The target is a thioredoxin-like fold domain-containing protein.

Target sequence: MEIKILCYRTPVCYSVWRVVQQAINQLSPQFPDADITINMIKDSTEIAKYTHNLLLPSLVINEKLICSGHIPSNEEVVAWLQVALATSGYQPVAMNG

Starting nanobody sequence, numbered sequentially along the chain: QVQLVESGGGLVQAGGSLRLSCAASRSISSIPRMGWYRQAPGKQRELVADIKRDGSTNYADSVKGRFTIARDNAKNTAYLQMNSLKPEDTAVYYCNAQLGLDPDFSLWGQGTQVTVSS

Folding the sequences together gives this model.
Amino acid sequence: MEIKILCYRTPVCYSVWRVVQQAINQLSPQFPDADITINMIKDSTEIAKYTHNLLLPSLVINEKLICSGHIPSNEEVVAWLQVALATSGYQPVAMNG
Amino acid sequence: QVQLVESGGGLVQAGGSLRLSCAASRSISSIPRMGWYRQAPGKQRELVADIKRDGSTNYADSVKGRFTIARDNAKNTAYLQMNSLKPEDTAVYYCNAQLGLDPDFSLWGQGTQVTVSS
């Protein structure tokens, strides 16, 4: 599973990265085998592939634009990642595992 | 795991009313779009109504003037008031919550049966 953070300014990029990483940490007990890659994308040509109006910061999960023009909340990212992990075929771990 | 919980379906006579509710199982600070879809036997699922965070609404032509959608953003709950029900409104009604810009990042309810008798 791949997460792309679309951003120009480095402090904004790290703000989004922090929210995403915290959401991954919250979900990792339920999905210990998930392979999640985070990439920061600052190149305008690459960004234009996902958003026509270049509203940043933006978040892309599995090649789909999920949010644009604001830093997402922790609760939003947790919900998006839960859907994406299930769609990618990962299943939550049972209590005795 | 966030789930949608639907309620308010049932059996009603033509001309009657029902109110459907759909709530997220845990709090999400904002949901961009919530909506209701329906599927009758042998037909494709169709949009009935949706409502955005800003309160703007959209209705299928077949329900305009009879159905009203509303939302409570603090509770992440959508309501569908169905008045002047007709037998052709008989379907399973599904709640949908679109969590992000891509519709693939949506939650679906299990569905609630609405049956309108003659």

All structures and binding outcomes described here are computed predictions, not measurements.

## Candidate 1

In the model, Asp102→Trp/Phe105→Met appears to leave the binder worse at binding the target. Both replacements lie in the binder's CDR3 loop, where a bulky indole displaces a negative charge and a flexible thioether displaces an aromatic ring. Neither design can be placed reliably on the target, so contacts cannot explain the difference. The starting design remains the incumbent, the best design so far.

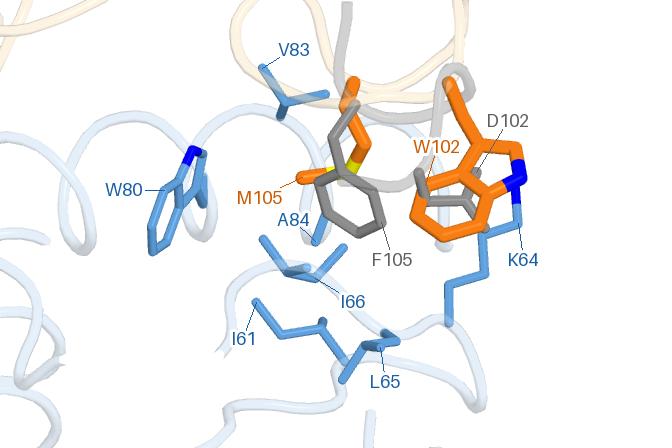
Asp102→Trp/Phe105→Met is shown with old side chains in gray, new ones in orange and target residues, including Lys64, Ile66 and Trp80, in blue. The close-ups each come from a single predicted structure, whose polar contacts are dashed; only those that persist from model to model count as bonds in the text.

## Candidate 2

With Ser30→Met/Leu101→Pro in place, the binder is predicted to bind less well. CDR1 exchanges a small hydroxyl side chain for a longer nonpolar one, while proline in CDR3 removes a backbone hydrogen-bond donor and restricts the loop. The binding geometry is uncertain before and after, and neither replacement is kept.

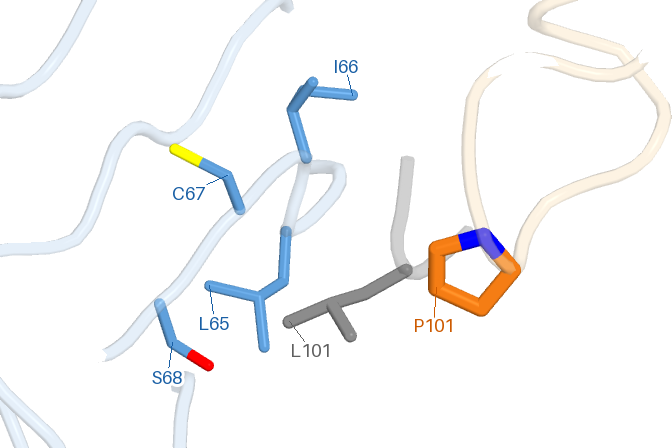
Leu101→Pro is shown with target Leu65, Ile66, Cys67 and Ser68.

## Candidate 3

With the incumbent as the baseline, Leu99→Ser/Phe105→Tyr lowers predicted affinity. Each replacement puts a hydroxyl group at a hydrophobic CDR3 position, which generally makes burial more costly. No dependable complex is available to support that explanation, and the starting design stays.

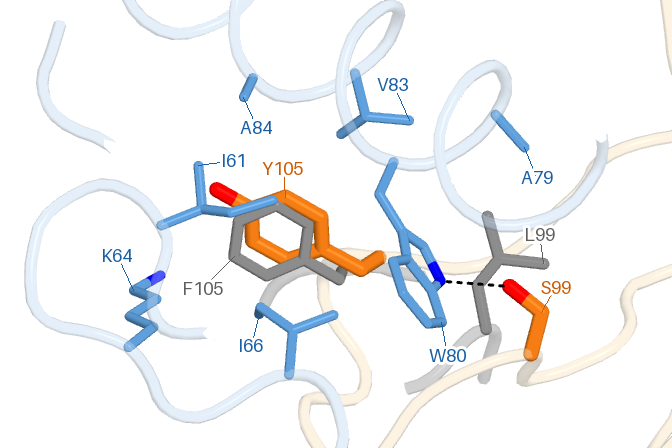
Leu99→Ser/Phe105→Tyr is shown with target residues including Ile66, Trp80 and Val83.

## Candidate 4

After Leu99→Gly/Gly100→Asn, the binder is expected to lose affinity relative to the incumbent. The pair removes a branched nonpolar side chain from CDR3 and shifts the flexible glycine one position earlier. The binder still has no well-defined placement, and the candidate is dropped.

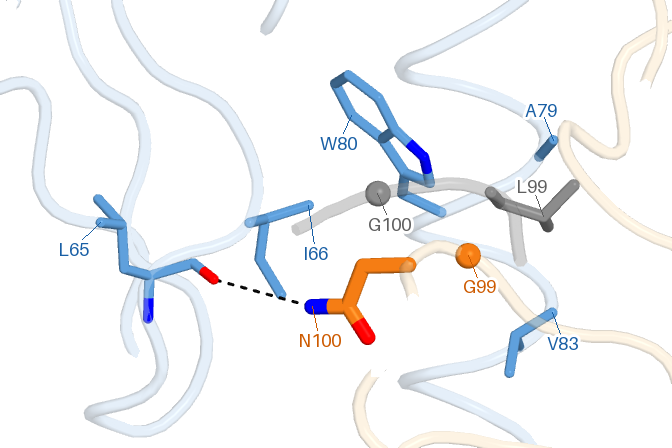
Leu99→Gly/Gly100→Asn is shown with target Leu65, Ile66, Ala79, Trp80 and Val83.

## Candidate 5

With Gly100→Pro/Asp102→His introduced, computed affinity falls. Proline stiffens a flexible point in CDR3, and histidine substitutes a largely neutral ring for a carboxylate. Either could disfavor a useful loop shape, but the modelled complex is too uncertain to tell. The incumbent is unchanged.

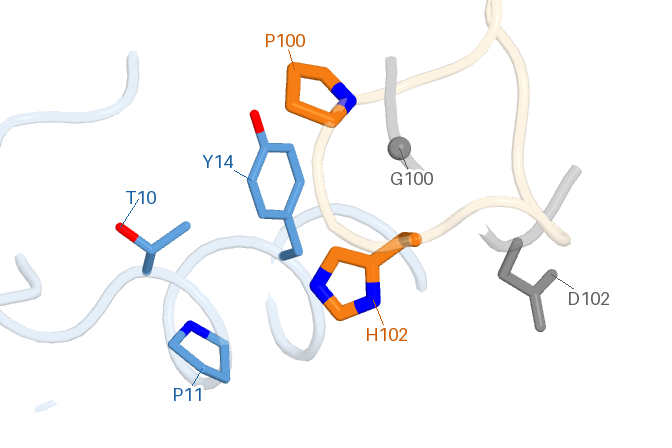
Gly100→Pro/Asp102→His is shown on superimposed binders with target Thr10, Pro11 and Tyr14.

## Candidate 6

The predicted outcome of Leu99→Trp/Leu107→Val is weaker binding. One CDR3 leucine grows into a broad aromatic side chain, while the other shortens and branches closer to the backbone. No trustworthy contacts account for the result, and both replacements are discarded.

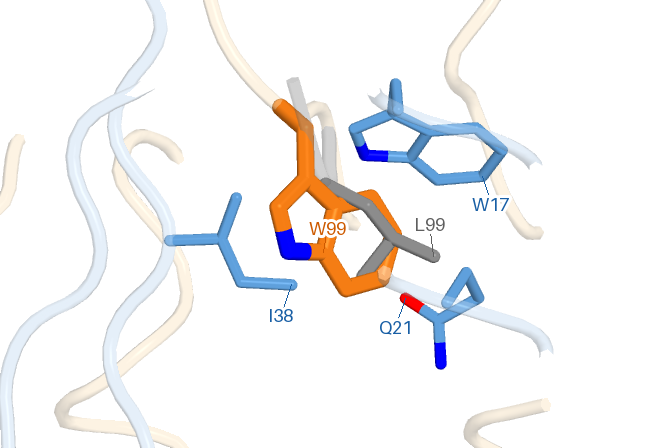
Leu99→Trp is shown on superimposed binders with target Trp17, Gln21 and Ile38.

## Candidate 7

In the model, Asp104→Thr/Ser106→Gly appears to make the binder better at binding the target. The complex now has a well-defined arrangement, in which CDR3 Thr104 hydrogen-bonds to Lys64 on a target strand and Gly106 lightly brushes Val83 on a target helix.

Aspartate might seem the natural partner for lysine, yet a neutral threonine suffices here. Glycine may help the loop bend beside the helix, although the two contributions cannot be separated. This candidate becomes the incumbent.

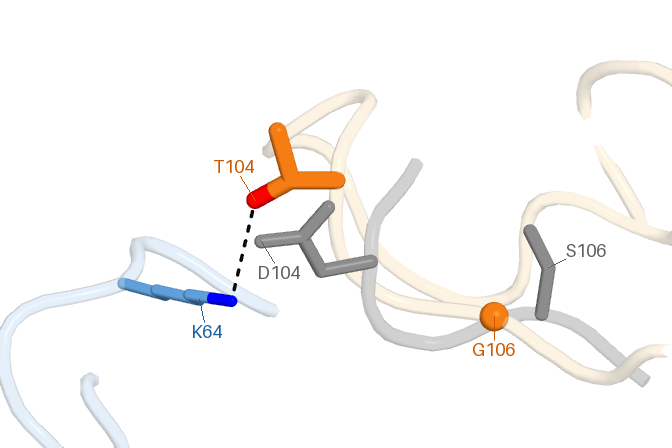
Asp104→Thr/Ser106→Gly is shown with target Lys64.

## Candidate 8

With Ser29→Ile/Leu99→Val in place, the binder is predicted to bind more strongly. In CDR1, Ser29 hydrogen-bonds to target Glu76, whereas Ile29 rests against helix residues Glu76, Ala79 and Trp80. Neighboring binder Ile28 also gains contact with target Glu75.

In CDR3, Leu99 only grazes target Trp80 and Val83, while Val99 forms a backbone hydrogen bond to Trp80 and sits against Val83. The shorter side chain may let the loop approach the helix as isoleucine adds nonpolar contact. Both replacements carry forward.

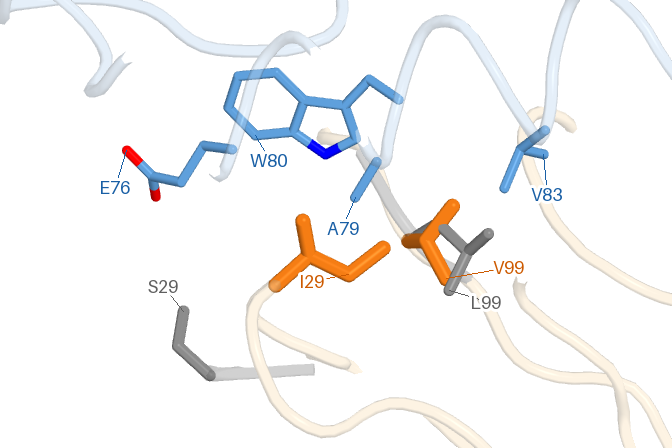
Ser29→Ile/Leu99→Val is shown on superimposed binders with target Glu76, Ala79, Trp80 and Val83.

## Candidate 9

Relative to the incumbent, Leu101→Phe/Phe105→Tyr sharply lowers predicted affinity. The incumbent's Leu101 makes backbone-to-backbone hydrogen bonds with target Leu65 and Ile66 and lies along the strand through Ser68. Its Phe105 nestles between target strand residues Lys64 and Ile66 and helix residues Trp80, Val83 and Ala84.

The candidate loses any reliable placement and is rejected. A ring at 101 may disturb the strand pairing, or a hydroxyl at 105 may suit its mostly nonpolar surroundings poorly.

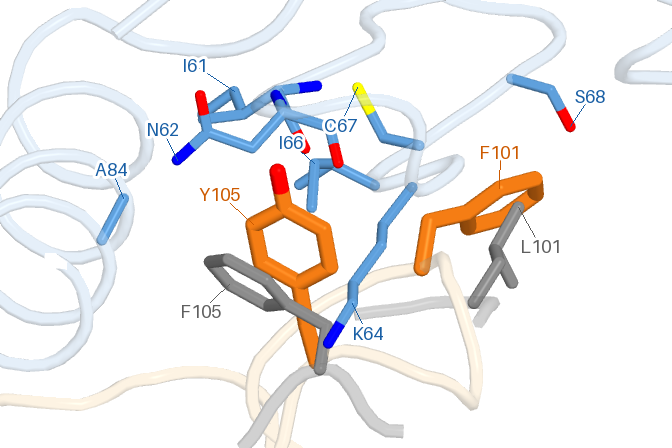
Leu101→Phe/Phe105→Tyr is shown on superimposed binders with target residues including Lys64, Ile66, Cys67 and Ala84.

## Candidate 10

After Ile28→Lys/Leu107→Ile, the binder is expected to show a loss in affinity. In CDR1, Lys28 trades isoleucine's packing against target Glu75 for a backbone hydrogen bond, with no salt bridge evident. In CDR3, Ile107 only skims target Val83, which leucine contacts more fully.

Elsewhere, binder Ile29 leaves target Ala79 and Trp80 for Glu75, binder Val99 shifts its packing from Val83 to Trp80, and binder Phe105 reaches target Ile61. Looser coverage of Val83 may contribute to the decline. The incumbent stands.

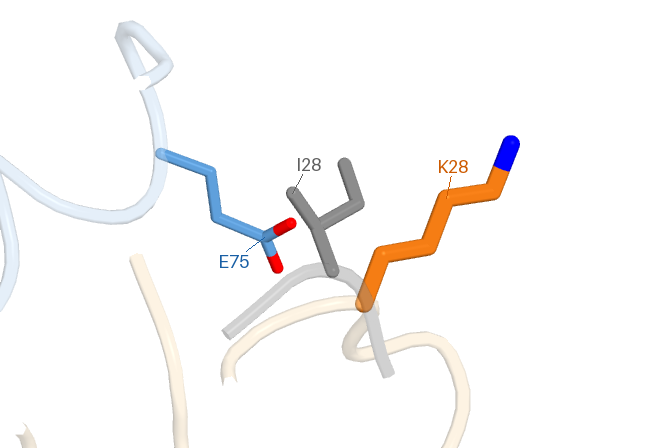
Ile28→Lys is shown on superimposed binders with target Glu75.

## Candidate 11

With Phe105→Leu/Gly106→Phe introduced, computed affinity falls steeply. Leucine removes the binder ring that spans the target's strand and helix, while phenylalanine adds bulk where Gly106 just reaches target Val83 and Thr87. The complex is no longer well defined, suggesting that a ring one position later cannot substitute for Phe105, or that the loop needs its glycine. Neither replacement is retained.

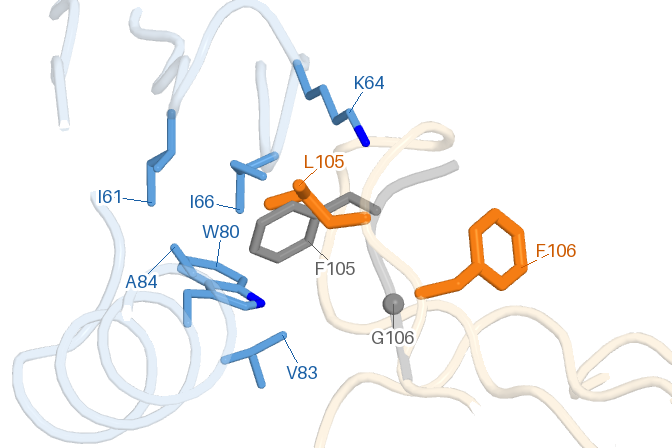
Phe105→Leu/Gly106→Phe is shown on superimposed binders with target residues including Ile66, Trp80 and Val83.

## Candidate 12

The predicted outcome of Arg26→Lys/Leu101→Trp is a large loss of binding. CDR1 Arg26 has no persistent target contact, and lysine preserves its charge. The likelier cause is therefore tryptophan, which may be too bulky for leucine's place along target Leu65 to Ser68, although its effect is not isolated. The candidate has no dependable binding geometry and is set aside.

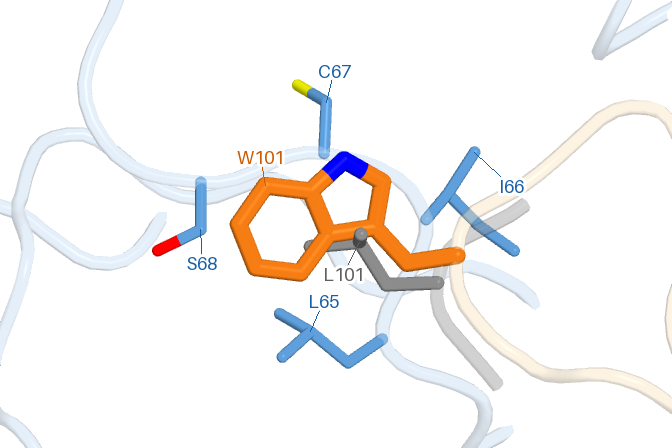
Leu101→Trp is shown with target Leu65, Ile66, Cys67 and Ser68.

## Candidate 13

In the model, Arg26→Asn/Thr104→Ile appears to leave the binder far worse at binding the target. The incumbent's Thr104 engages target Lys64 through both backbone and side-chain hydrogen bonds. Isoleucine keeps the branching but lacks the hydroxyl, which may explain why the binder's placement becomes uncertain. Removing the charge at binder position 26 could also matter. The incumbent remains.

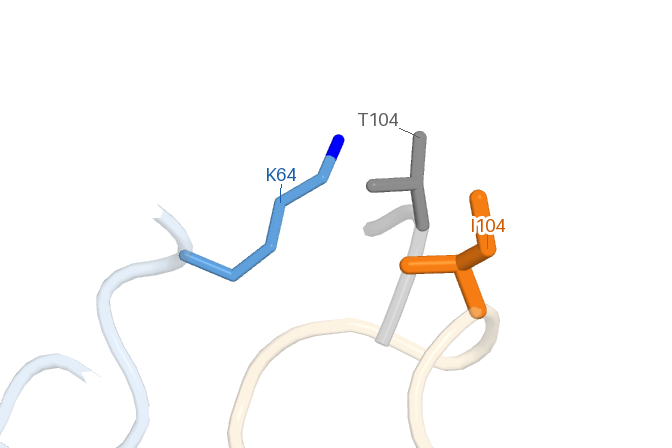
Thr104→Ile is shown with target Lys64.

## Candidate 14

With Ile29→Leu/Phe105→Leu in place, the binder is predicted to bind much more weakly. Both binder positions stay hydrophobic, but position 29 changes its branching against target Glu76, Ala79 and Trp80, and position 105 loses its ring. No reliable complex results, and the pair is dropped. Candidate 11 shares Phe105→Leu, which suggests, without proving, that leucine inadequately fills the space between strand and helix.

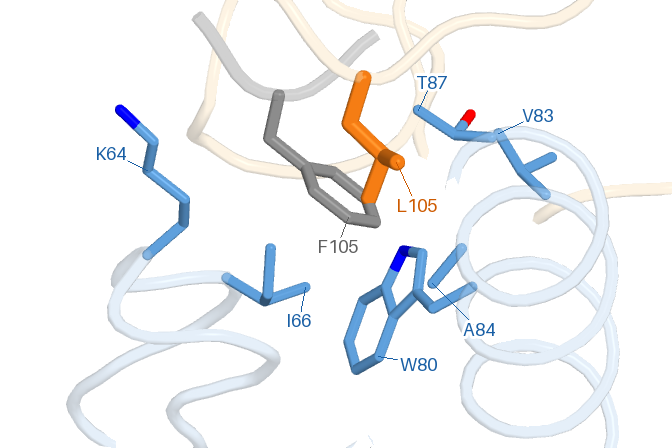
Phe105→Leu is shown with target residues including Lys64, Ile66, Trp80 and Val83.

## Candidate 15

Against the incumbent, Pro32→Ile/Arg53→Ser greatly raises predicted affinity. Neither position, in CDR1 and CDR2 respectively, contacts the target consistently before or after, so direct contacts do not explain the gain.

Elsewhere, binder framework residues Gln1 and Val2 gain contact with target Pro92 and Gln82 respectively, and binder Ser27 hydrogen-bonds to Gln82. Binder Ile28 leaves target Glu75, and binder Ile29 leaves Ala79 and Trp80. Removing proline may let CDR1 rearrange, and removing the long, charged arginine may also help indirectly. Both replacements are adopted.

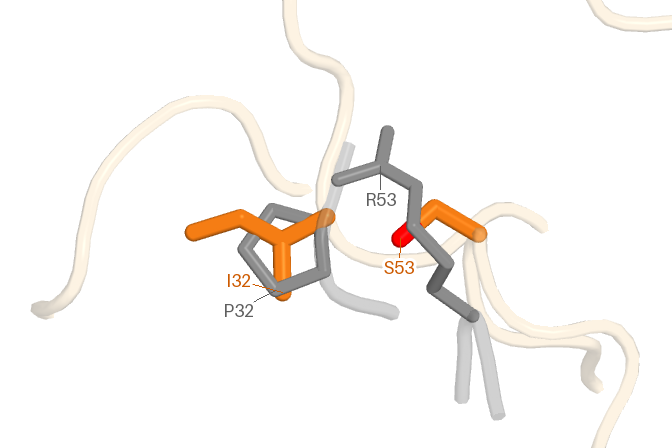
Pro32→Ile/Arg53→Ser is shown with no target residue near enough to draw.

## Candidate 16

After Ser27→Tyr/Gly100→Tyr, the binder is expected to show a large loss in affinity. CDR1 gives up the serine that hydrogen-bonds to target Gln82, and CDR3 gains a ring where Gly100 faintly contacts target Leu65 and Ile66. Either tyrosine could crowd the interface, but the candidate's placement is too uncertain to tell. The incumbent is kept.

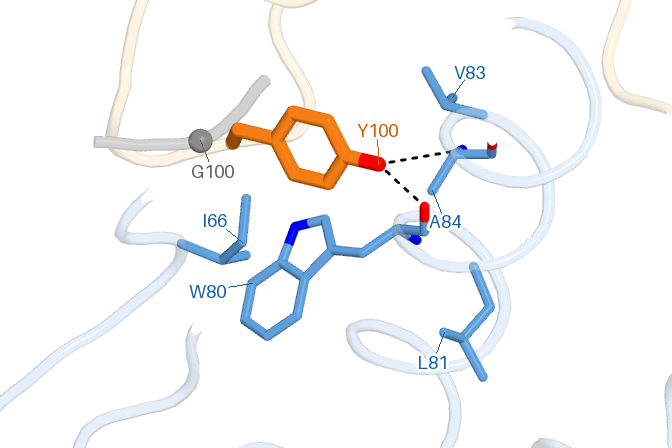
Gly100→Tyr is shown with target Ile66, Trp80, Leu81, Val83 and Ala84.

## Final design and target preferences

Candidate 15 is the best overall and is predicted to bind far better than the starting design, with a confidently modelled interface. It carries Ser29→Ile/Pro32→Ile/Arg53→Ser/Leu99→Val/Asp104→Thr/Ser106→Gly.

Final sequence: QVQLVESGGGLVQAGGSLRLSCAASRSIISIIRMGWYRQAPGKQRELVADIKSDGSTNYADSVKGRFTIARDNAKNTAYLQMNSLKPEDTAVYYCNAQVGLDPTFGLWGQGTQVTVSS

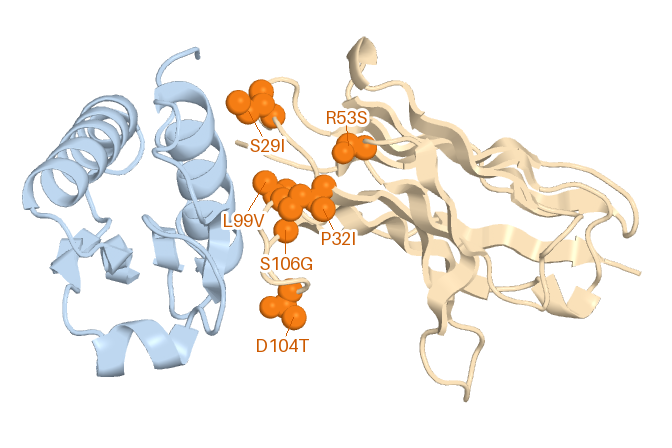
The final complex is shown with the target in pale blue, the binder in pale orange and side chains that differ from the start as orange spheres.

The predictions favor a CDR3 that pairs with the target strand while covering the adjacent helix. Binder Leu101 and Asp102 supply backbone hydrogen bonds to the strand, Thr104 offers a hydroxyl to target Lys64, and Phe105 places an unsubstituted ring among target Ile66, Trp80, Val83 and Ala84. Along the helix, compact binder Val99 makes a backbone hydrogen bond to Trp80, and binder Val2, Ile28 and Leu107 give Val83 aliphatic cover. In CDR1, small polar Ser27 meets target Gln82, and branched Ile29 lies against target Glu75 and Glu76. Binder Ile32 and Ser53 are favored together despite lacking direct contacts.

Because all replacements come in pairs, preferences at single positions remain inferences. The predictions favor keeping glycine at binder positions 100 and 106, and avoiding proline or aromatics at 101, isoleucine at 104, and methionine, leucine or tyrosine at 105.